# Reading the interface of a minibinder for a DUF5082 protein

The target is a DUF5082 domain-containing protein from Bacillaceae. Its binding site is a long, mostly helical surface where aromatic and aliphatic side chains lie among charged ones.

Target sequence: MDLWKALDGLKADVSGDITALQAKIRRLQKANSKIAAEQGAGQTEIKAINKPELSASWKGPRADGFDQSRDAAFKDMEKVFNEDYEEYQTQISAKISELQLQADFLSAQQWALERAEDALNAVDDTLDTAKDKLADVGDQLNSIRKGLFS

Starting binder: MIKELRELLKIVKSMSRFKDKIKEIFAEADEDELEGMLRILDRMDRSAKRLKRAVKEAIEEAEEEEEEEEEE

The two are predicted to dock like this:
């Protein structure tokens, strides 16, 4: 029947969408873990930019300009690892939350489709029961009629 | 000094791996909205390139000073 085909189609669509959302959530969670690891590595590695001390052997306006350039680069890189990598993770976490809400909504739709299926099955069983009862009454009536004319 | 500057150059050159790694992470995540976040990689890449140039110029300058001291 067209109704059962429509129900089966909706169930398949909802189930497939939930699966796709869950896969996307898993990939985003993995990305956040990897970004956090790279953030920590970067925060550690940029400290070495300032470690070579040059002022004892190199002085003057060019040495001062180099130190200013090194300090500016360190501060730029520090901002990237402290703030920008954190912003990546914050935005990815917000997207994960959005997808989780969508998956929850679809799970409720899946539950509702299962309840509709149960209701349709109950209607079919009731109809079959009624058909069986009518057949029994008919058989009993035929037996009575045979007894009267025999 | 030159030894220290060459060590710094190695550190600055290694920073490019962070850009490559983030691109790899975003590609594996397969989410279109993440592409807009790659602009931060440009900032880090430009900063690393500027420092790399400054370090190379400092190395060259230090090498010239050593040569002048030897040519007395």

The 72-residue binder has two helices joined by a short loop. Its ends lie near target W58 and F66, its middle near target E45 and F81, and its loop near target R27. Below, target residues are always identified as such, and all others belong to the binder.

All structures here are modelled, and every verdict on binding is computed from them rather than measured. Each trial alters the running best, initially the starting binder.

## Along the two helices

Trial 1. I25 rests on target A31, K34 and I35, I40 on target D84 and Y88, S47 on target D76, and V55 on target F66. What does I25R/I40L/S47G/V55L do?

Prediction: The set is very harmful, and the binder cannot be placed reliably. Charge at a packed position and a helix-loosening glycine are both plausible causes.

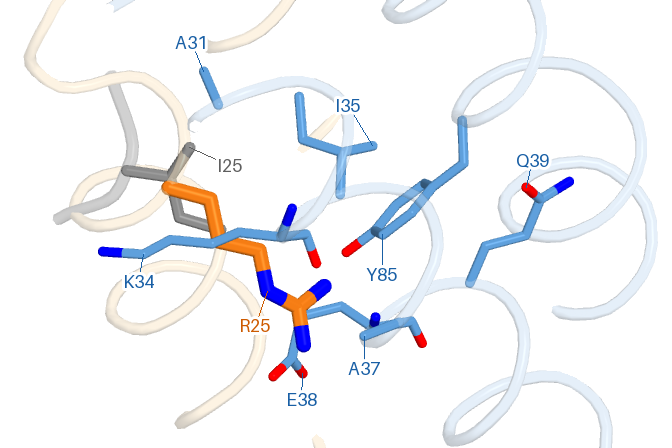
I25R overlaid on the earlier pose near target A31, K34 and I35, with the old side chain gray, the new one orange and target residues blue. The close-ups each come from a single predicted structure, whose polar contacts are dashed; some don't hold up in repeat predictions, and the text doesn't count them.

Trial 2. L5, early in the first helix, lies against target L54 and F66, while D32 in the second has no steady partner. How does L5F/D32E fare?

Prediction: Computed binding goes up, and this becomes the running best. F5 keeps both contacts and adds target W58, E32 remains unpaired, and E31 loses its salt bridge to target K95. The larger ring probably suits this aromatic patch, though the two changes are not tested separately.

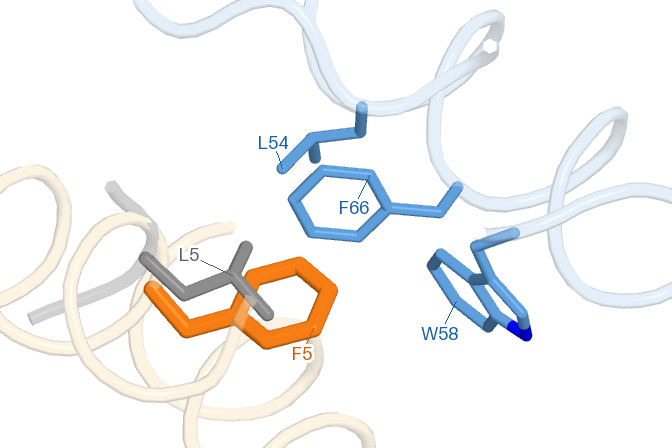
L5F beside target L54, W58 and F66.

Trial 3. K21 leans on target E38, and E33 both packs against and pairs with target K95. Does K21R/E33D matter, given that both charges are preserved?

Prediction: The variant ranks lower. R21 gains a salt bridge to target E38, but R17 loses its own to target E45, and D33 keeps its bridge without the packing. The losses may outweigh the new pair.

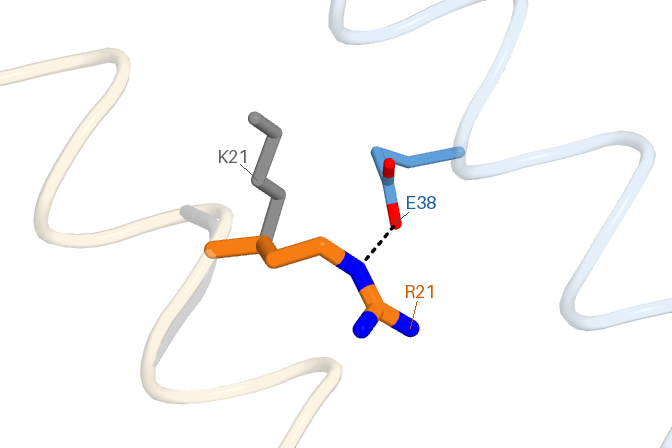
K21R next to target E38.

Trial 4. M1 touches target W58, R17 pairs with target E45, K21 meets target E38, and L51 nestles against target F66, R70 and A73. What follows from M1F/R17I/K21L/L51A?

Prediction: Computed binding goes down sharply, with no dependable pose. Removing two positive charges opposite acidic residues could be costly, as could the gap left by alanine at 51.

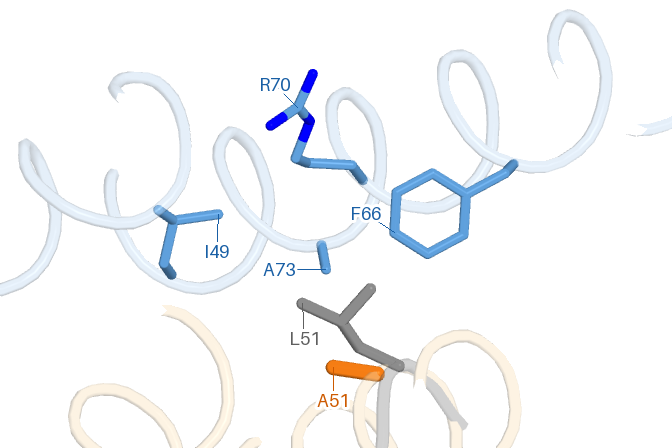
L51A overlaid on the earlier pose, with target I49, F66, R70 and A73.

## The loop and the central surface

Trial 5. The backbone of loop residue A29 hydrogen-bonds to target R27, and S47 in the second helix hydrogen-bonds to target D76. What comes of A29L/S47A?

Prediction: The modelled interaction gets much weaker. L29 lies against target R27 and L28, and A47 against target D76 and M77, but both hydrogen bonds are gone. The added packing, even with new salt bridges to target K24, apparently does not compensate in this design.

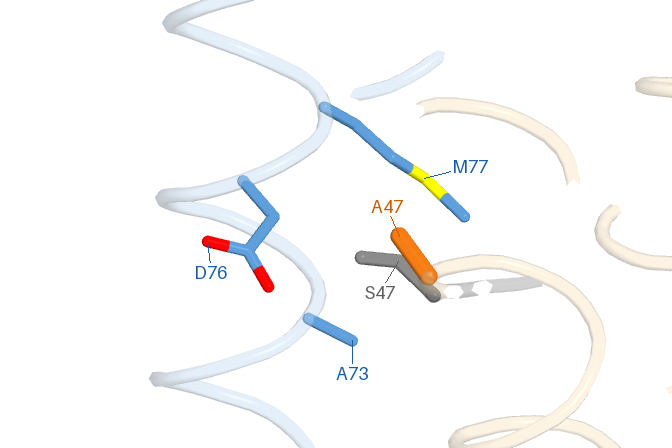
S47A with target A73, D76 and M77.

Trial 6. F18 covers target A41, G42, E45 and F81, and E28 pairs with target K34. L38 grazes target Y88, as L41 does target Y85 and Y88. Where does F18N/E28R/L38Y/L41E rank?

Prediction: It ranks far lower. The binder shifts, and none of the new residues holds a steady contact. Polar groups at 18 and 41 may disrupt the nonpolar face, while R28 could repel its former partner.

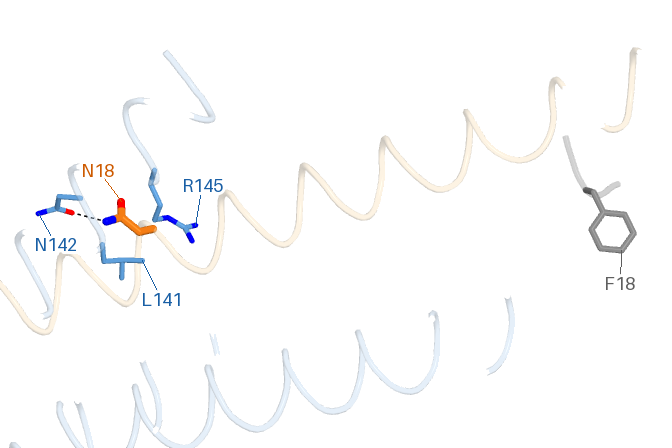
F18N with the old binder overlaid on the new pose, near target L141, N142 and R145.

Trial 7. I25 sits on target A31, K34 and I35, D30 brushes target R27, M44 lies on target V80 and F81, and E61 pairs with target R62. What is the effect of I25L/D30S/M44I/E61M?

Prediction: These changes are predicted to impair binding severely, leaving the pose uncertain. Altered branching at 25 and 44 may spoil the fit, and methionine cannot form the salt bridge at 61.

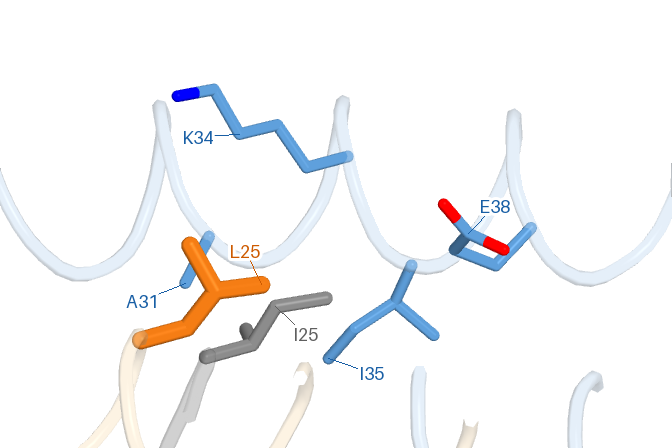
I25L with target A31, K34, I35 and E38.

## The second helix and its neighbors

Trial 8. A48 only just reaches target M77, while E61 packs and pairs with target R62. What happens with A48G/E61M?

Prediction: Computed binding goes down. G48 still skims target M77, M61 touches target R62 without a salt bridge, and A54 loses contact with target F66. Either the missing charge or glycine's flexibility could be responsible.

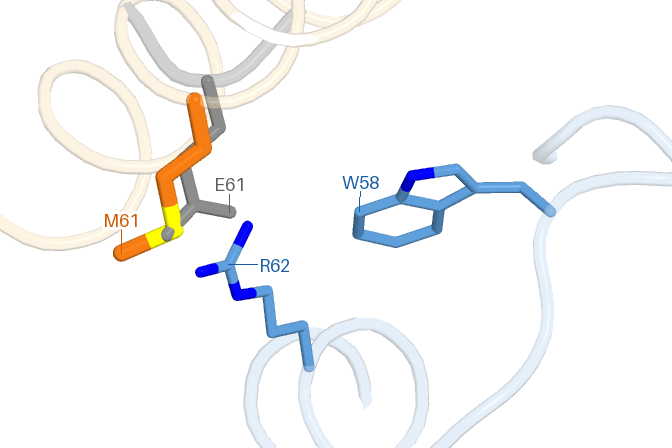
E61M beside target W58 and R62.

Trial 9. K21 rests against target E38, and L51 against target F66, R70 and A73. How does the interface respond to K21I/L51V?

Prediction: The pair is predicted to be very harmful, and no trustworthy placement emerges. Valine may be too short to fill leucine's space, and isoleucine removes a positive charge beside an acid.

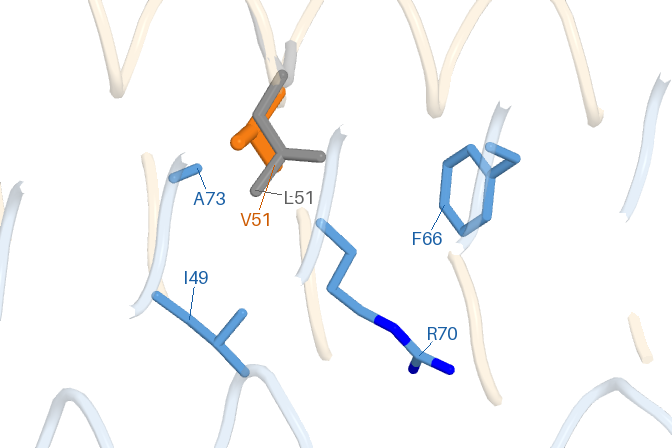
L51V superimposed on the earlier pose, with target I49, F66, R70 and A73.

Trial 10. F5 meets target L54, W58 and F66, I22 meets target Y85 and Y88, M44 meets target V80 and F81, and S47 bonds to target D76. What about F5V/I22W/M44I/S47Y?

Prediction: This design ranks far lower, and its position on the target is unresolved. It plausibly leaves a hole at the aromatic patch while crowding positions 22 and 47 with large rings.

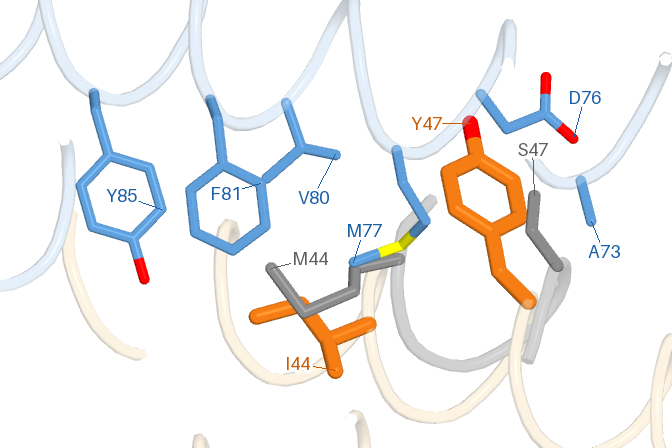
S47Y/M44I with target D76, M77, V80 and F81.

Trial 11. I25 contacts target A31, K34 and I35, while far along the interface L51 contacts target F66, R70 and A73. What does I25R/L51Q bring?

Prediction: The modelled interaction gets far weaker, without a credible pose. Both positions probably need a well-fitting nonpolar side chain, although their separate contributions are unknown.

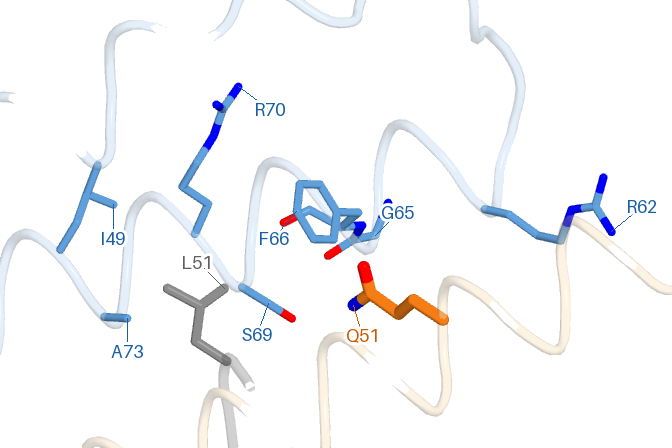
L51Q overlaid on the earlier pose near target I49, F66, R70 and A73.

## Around target F81 and Y88

Trial 12. F18 spans target A41, G42, E45 and F81. Nearby, I22 touches target Y85 and Y88, I40 target D84 and Y88, and M44 target V80 and F81. How does F18R/I22V/I40R/M44I compare?

Prediction: Computed binding goes down steeply. R18 forms salt bridges with target E38 and E45, R40 forms one with target D84, and I44 adds target M77. However, V22 no longer reaches target Y88, and R17 loses target E45. The new pairs may not repay the cost of drawing charges out of water.

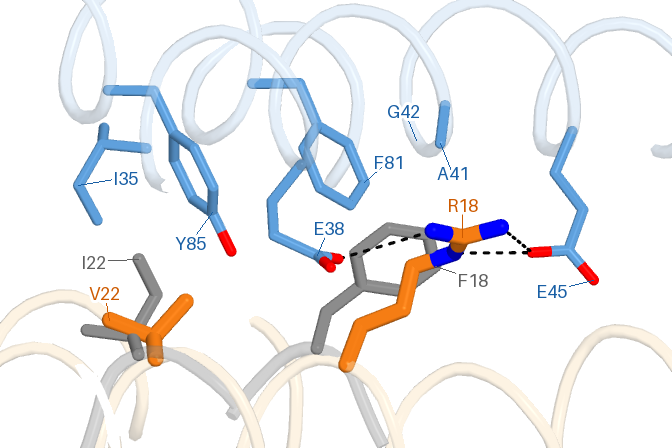
F18R/I22V with target E38, E45, F81 and Y85.

Trial 13. F18 has those same partners, L34 lies on target I92, M37 on target Y88 and Q91, and L41 skims target Y85 and Y88. What results from F18I/L34K/M37G/L41R?

Prediction: The variant ranks much lower and cannot be docked with confidence. Replacing three nonpolar residues with two charges and a glycine may undermine the start of the second helix.

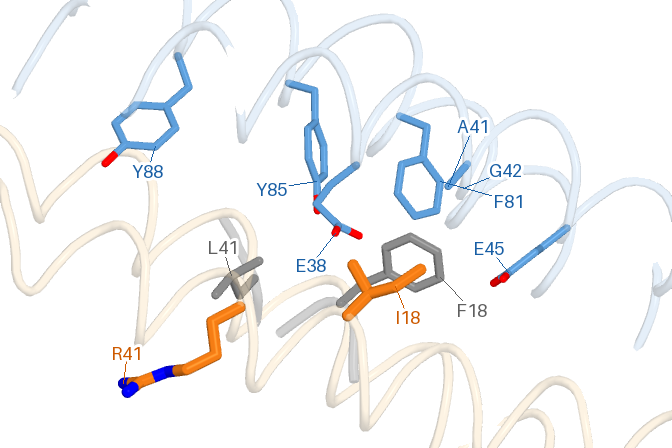
F18I/L41R near target E45, F81, Y85 and Y88.

Trial 14. F18 again covers the patch around target F81, A29 bonds to target R27, E33 pairs with target K95, and G36 has no steady contact. What results from F18I/A29L/E33D/G36P?

Prediction: The modelled interaction gets much stronger, and all four changes enter the running best. I18 packs only against target F81, and L29 makes glancing contacts. D33 keeps the salt bridge, touches target I92 and gains a backbone hydrogen bond with target Y88, whose side chain now neighbors P36. S14 gains a hydrogen bond to target E45.

Proline is often tolerated near a helix's start and may help seat this one. Yet no change earns the credit alone. The other three each appeared in a lower-ranking variant, so their company seems to matter.

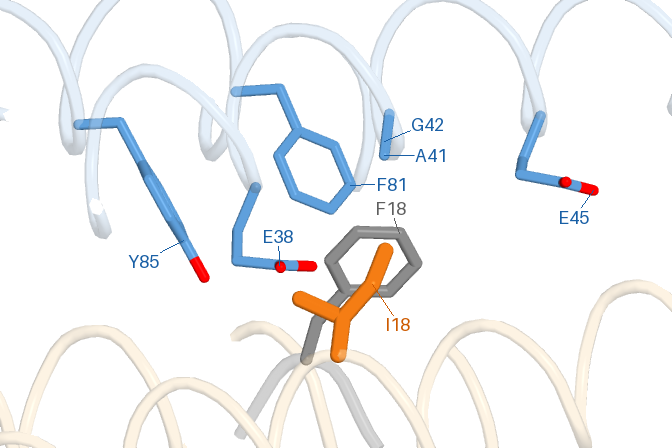
F18I with target A41, G42, E45 and F81.

## The flanks and the middle of the interface

Trial 15. D30 now pairs with target K24, P36 rests on target Y88, L51 on target I49 and A73, and A58 on target W58 and F66. Where does D30G/P36L/L51Q/A58V lead?

Prediction: It is predicted to impair binding greatly, and no reliable pose remains. Glutamine at 51 is again a suspect, though the lost charge, lost proline or extra bulk at 58 could contribute.

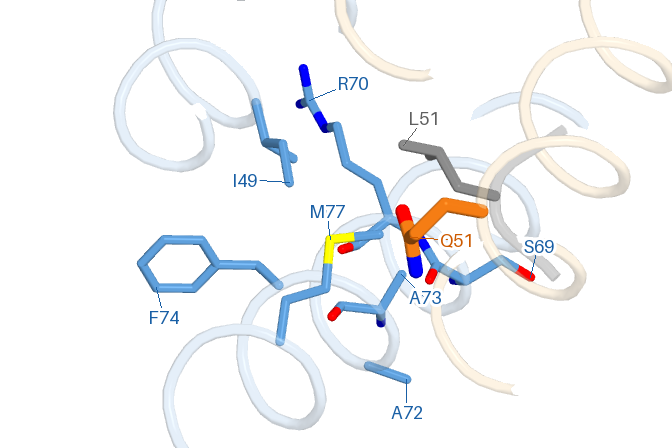
L51Q superimposed on the earlier pose near target I49, R70, A73 and M77.

Trial 16. E24 pairs with target K34 and R50 with target D76, while A48 brushes target M77 and E61 leans on target R62. How does E24Q/A48L/R50S/E61D fare?

Prediction: It ranks far lower. L48 packs against target M77 and D61 pairs with target R62, but Q24 and S50 have no steady partners. Losing their salt bridges, along with some packing by I11, S14 and M15, likely outweighs the gains.

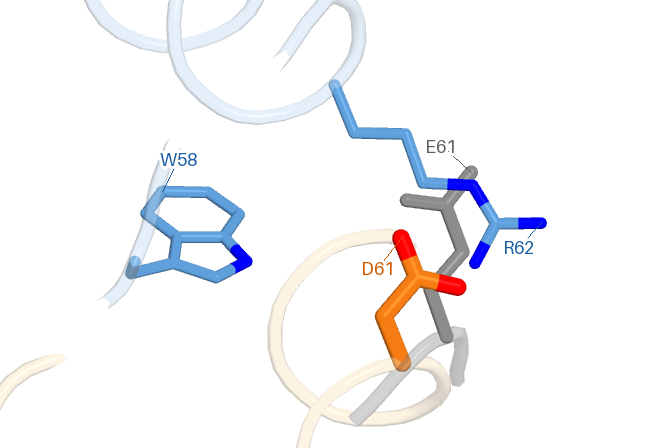
E61D beside target W58 and R62.

Trial 17. I40 lies across target D84, Y85 and Y88, and M44 touches target F81. What does I40V/M44Q do?

Prediction: The pair is predicted to be harmless, ranking about the same, and is not carried forward. V40 loses target Y88, while Q44 keeps target F81 and hydrogen-bonds to target Y85. Glutamine's similarity to methionine in length may explain the tolerance.

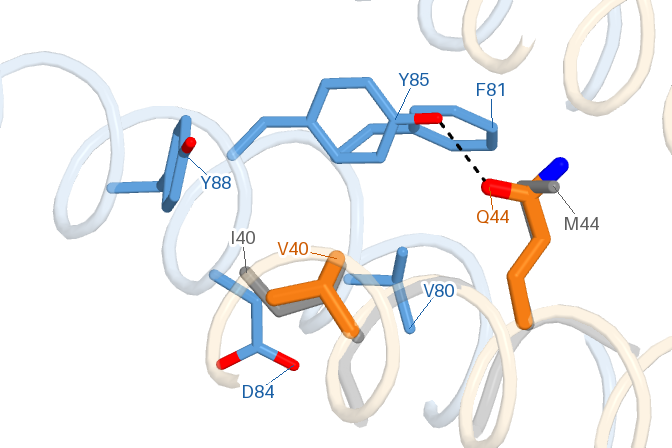
I40V/M44Q with target F81, D84, Y85 and Y88.

Trial 18. S14 hydrogen-bonds to target E45, I18 touches target F81, E28 pairs with target R27, and L29 grazes target L28, A31 and Y88. What follows from S14T/I18K/E28T/L29F?

Prediction: Computed binding goes down markedly. K18 pairs with target E38 and E45, and F29 packs against target R27, L28 and A31, but T14 and T28 lose their polar bonds. Those losses may hurt, as may a charge beside target F81.

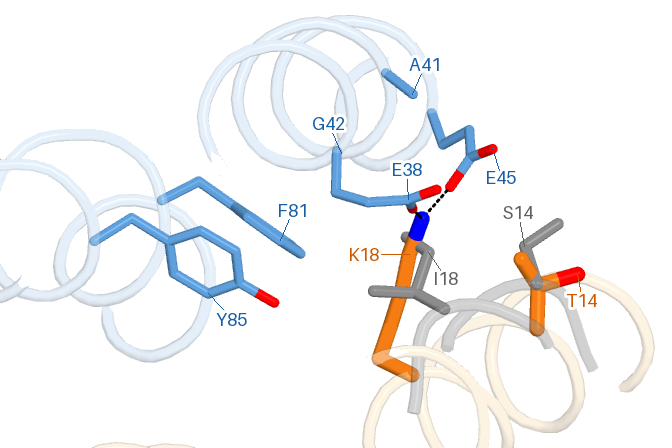
I18K/S14T with target E38, E45 and F81.

## The whole interface

The best design comes from trial 14. It carries L5F/F18I/A29L/D32E/E33D/G36P and ranks far higher than the start, with a confidently predicted interface.

Final binder: MIKEFRELLKIVKSMSRIKDKIKEIFAELDEEDLEPMLRILDRMDRSAKRLKRAVKEAIEEAEEEEEEEEEE

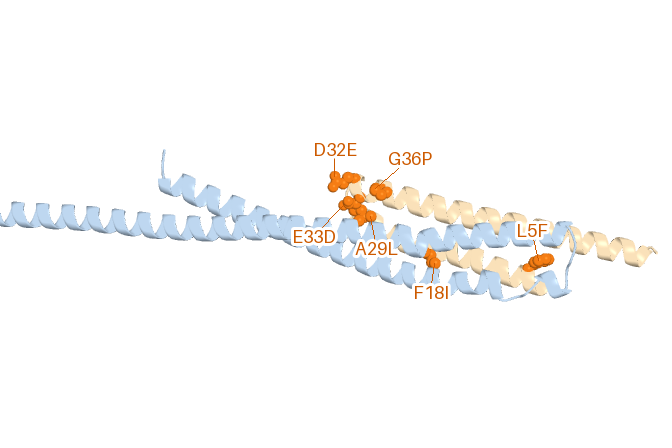
The final complex, with the target pale blue, the binder pale orange and side chains that differ from the start as orange spheres.

What does this target want? Since the changes came in groups, the answer at each position is an inference. The predictions favor a continuous nonpolar face: an aromatic ring at 5 against target L54, W58 and F66, a hydrophobic residue at 18 against target F81, isoleucine at 25 by target I35, and leucine at 51 by target A73. Around target Y88 they favor D33 and P36 together with M37 and I40. Position 44 appears to accept a long, flexible side chain, either methionine or glutamine.

Along the edges, the predictions favor polar partners matched to the target's charges: S14 and R17 for target E45, E24 for target K34, E28 for target R27, R50 for target D76, and an acid near target R62.

They disfavor designs that put charge at 18, replace I25 or L51, introduce glycine into the second helix, or trade established polar bonds for extra packing. A new salt bridge is not enough, since several variants gain one and still rank lower.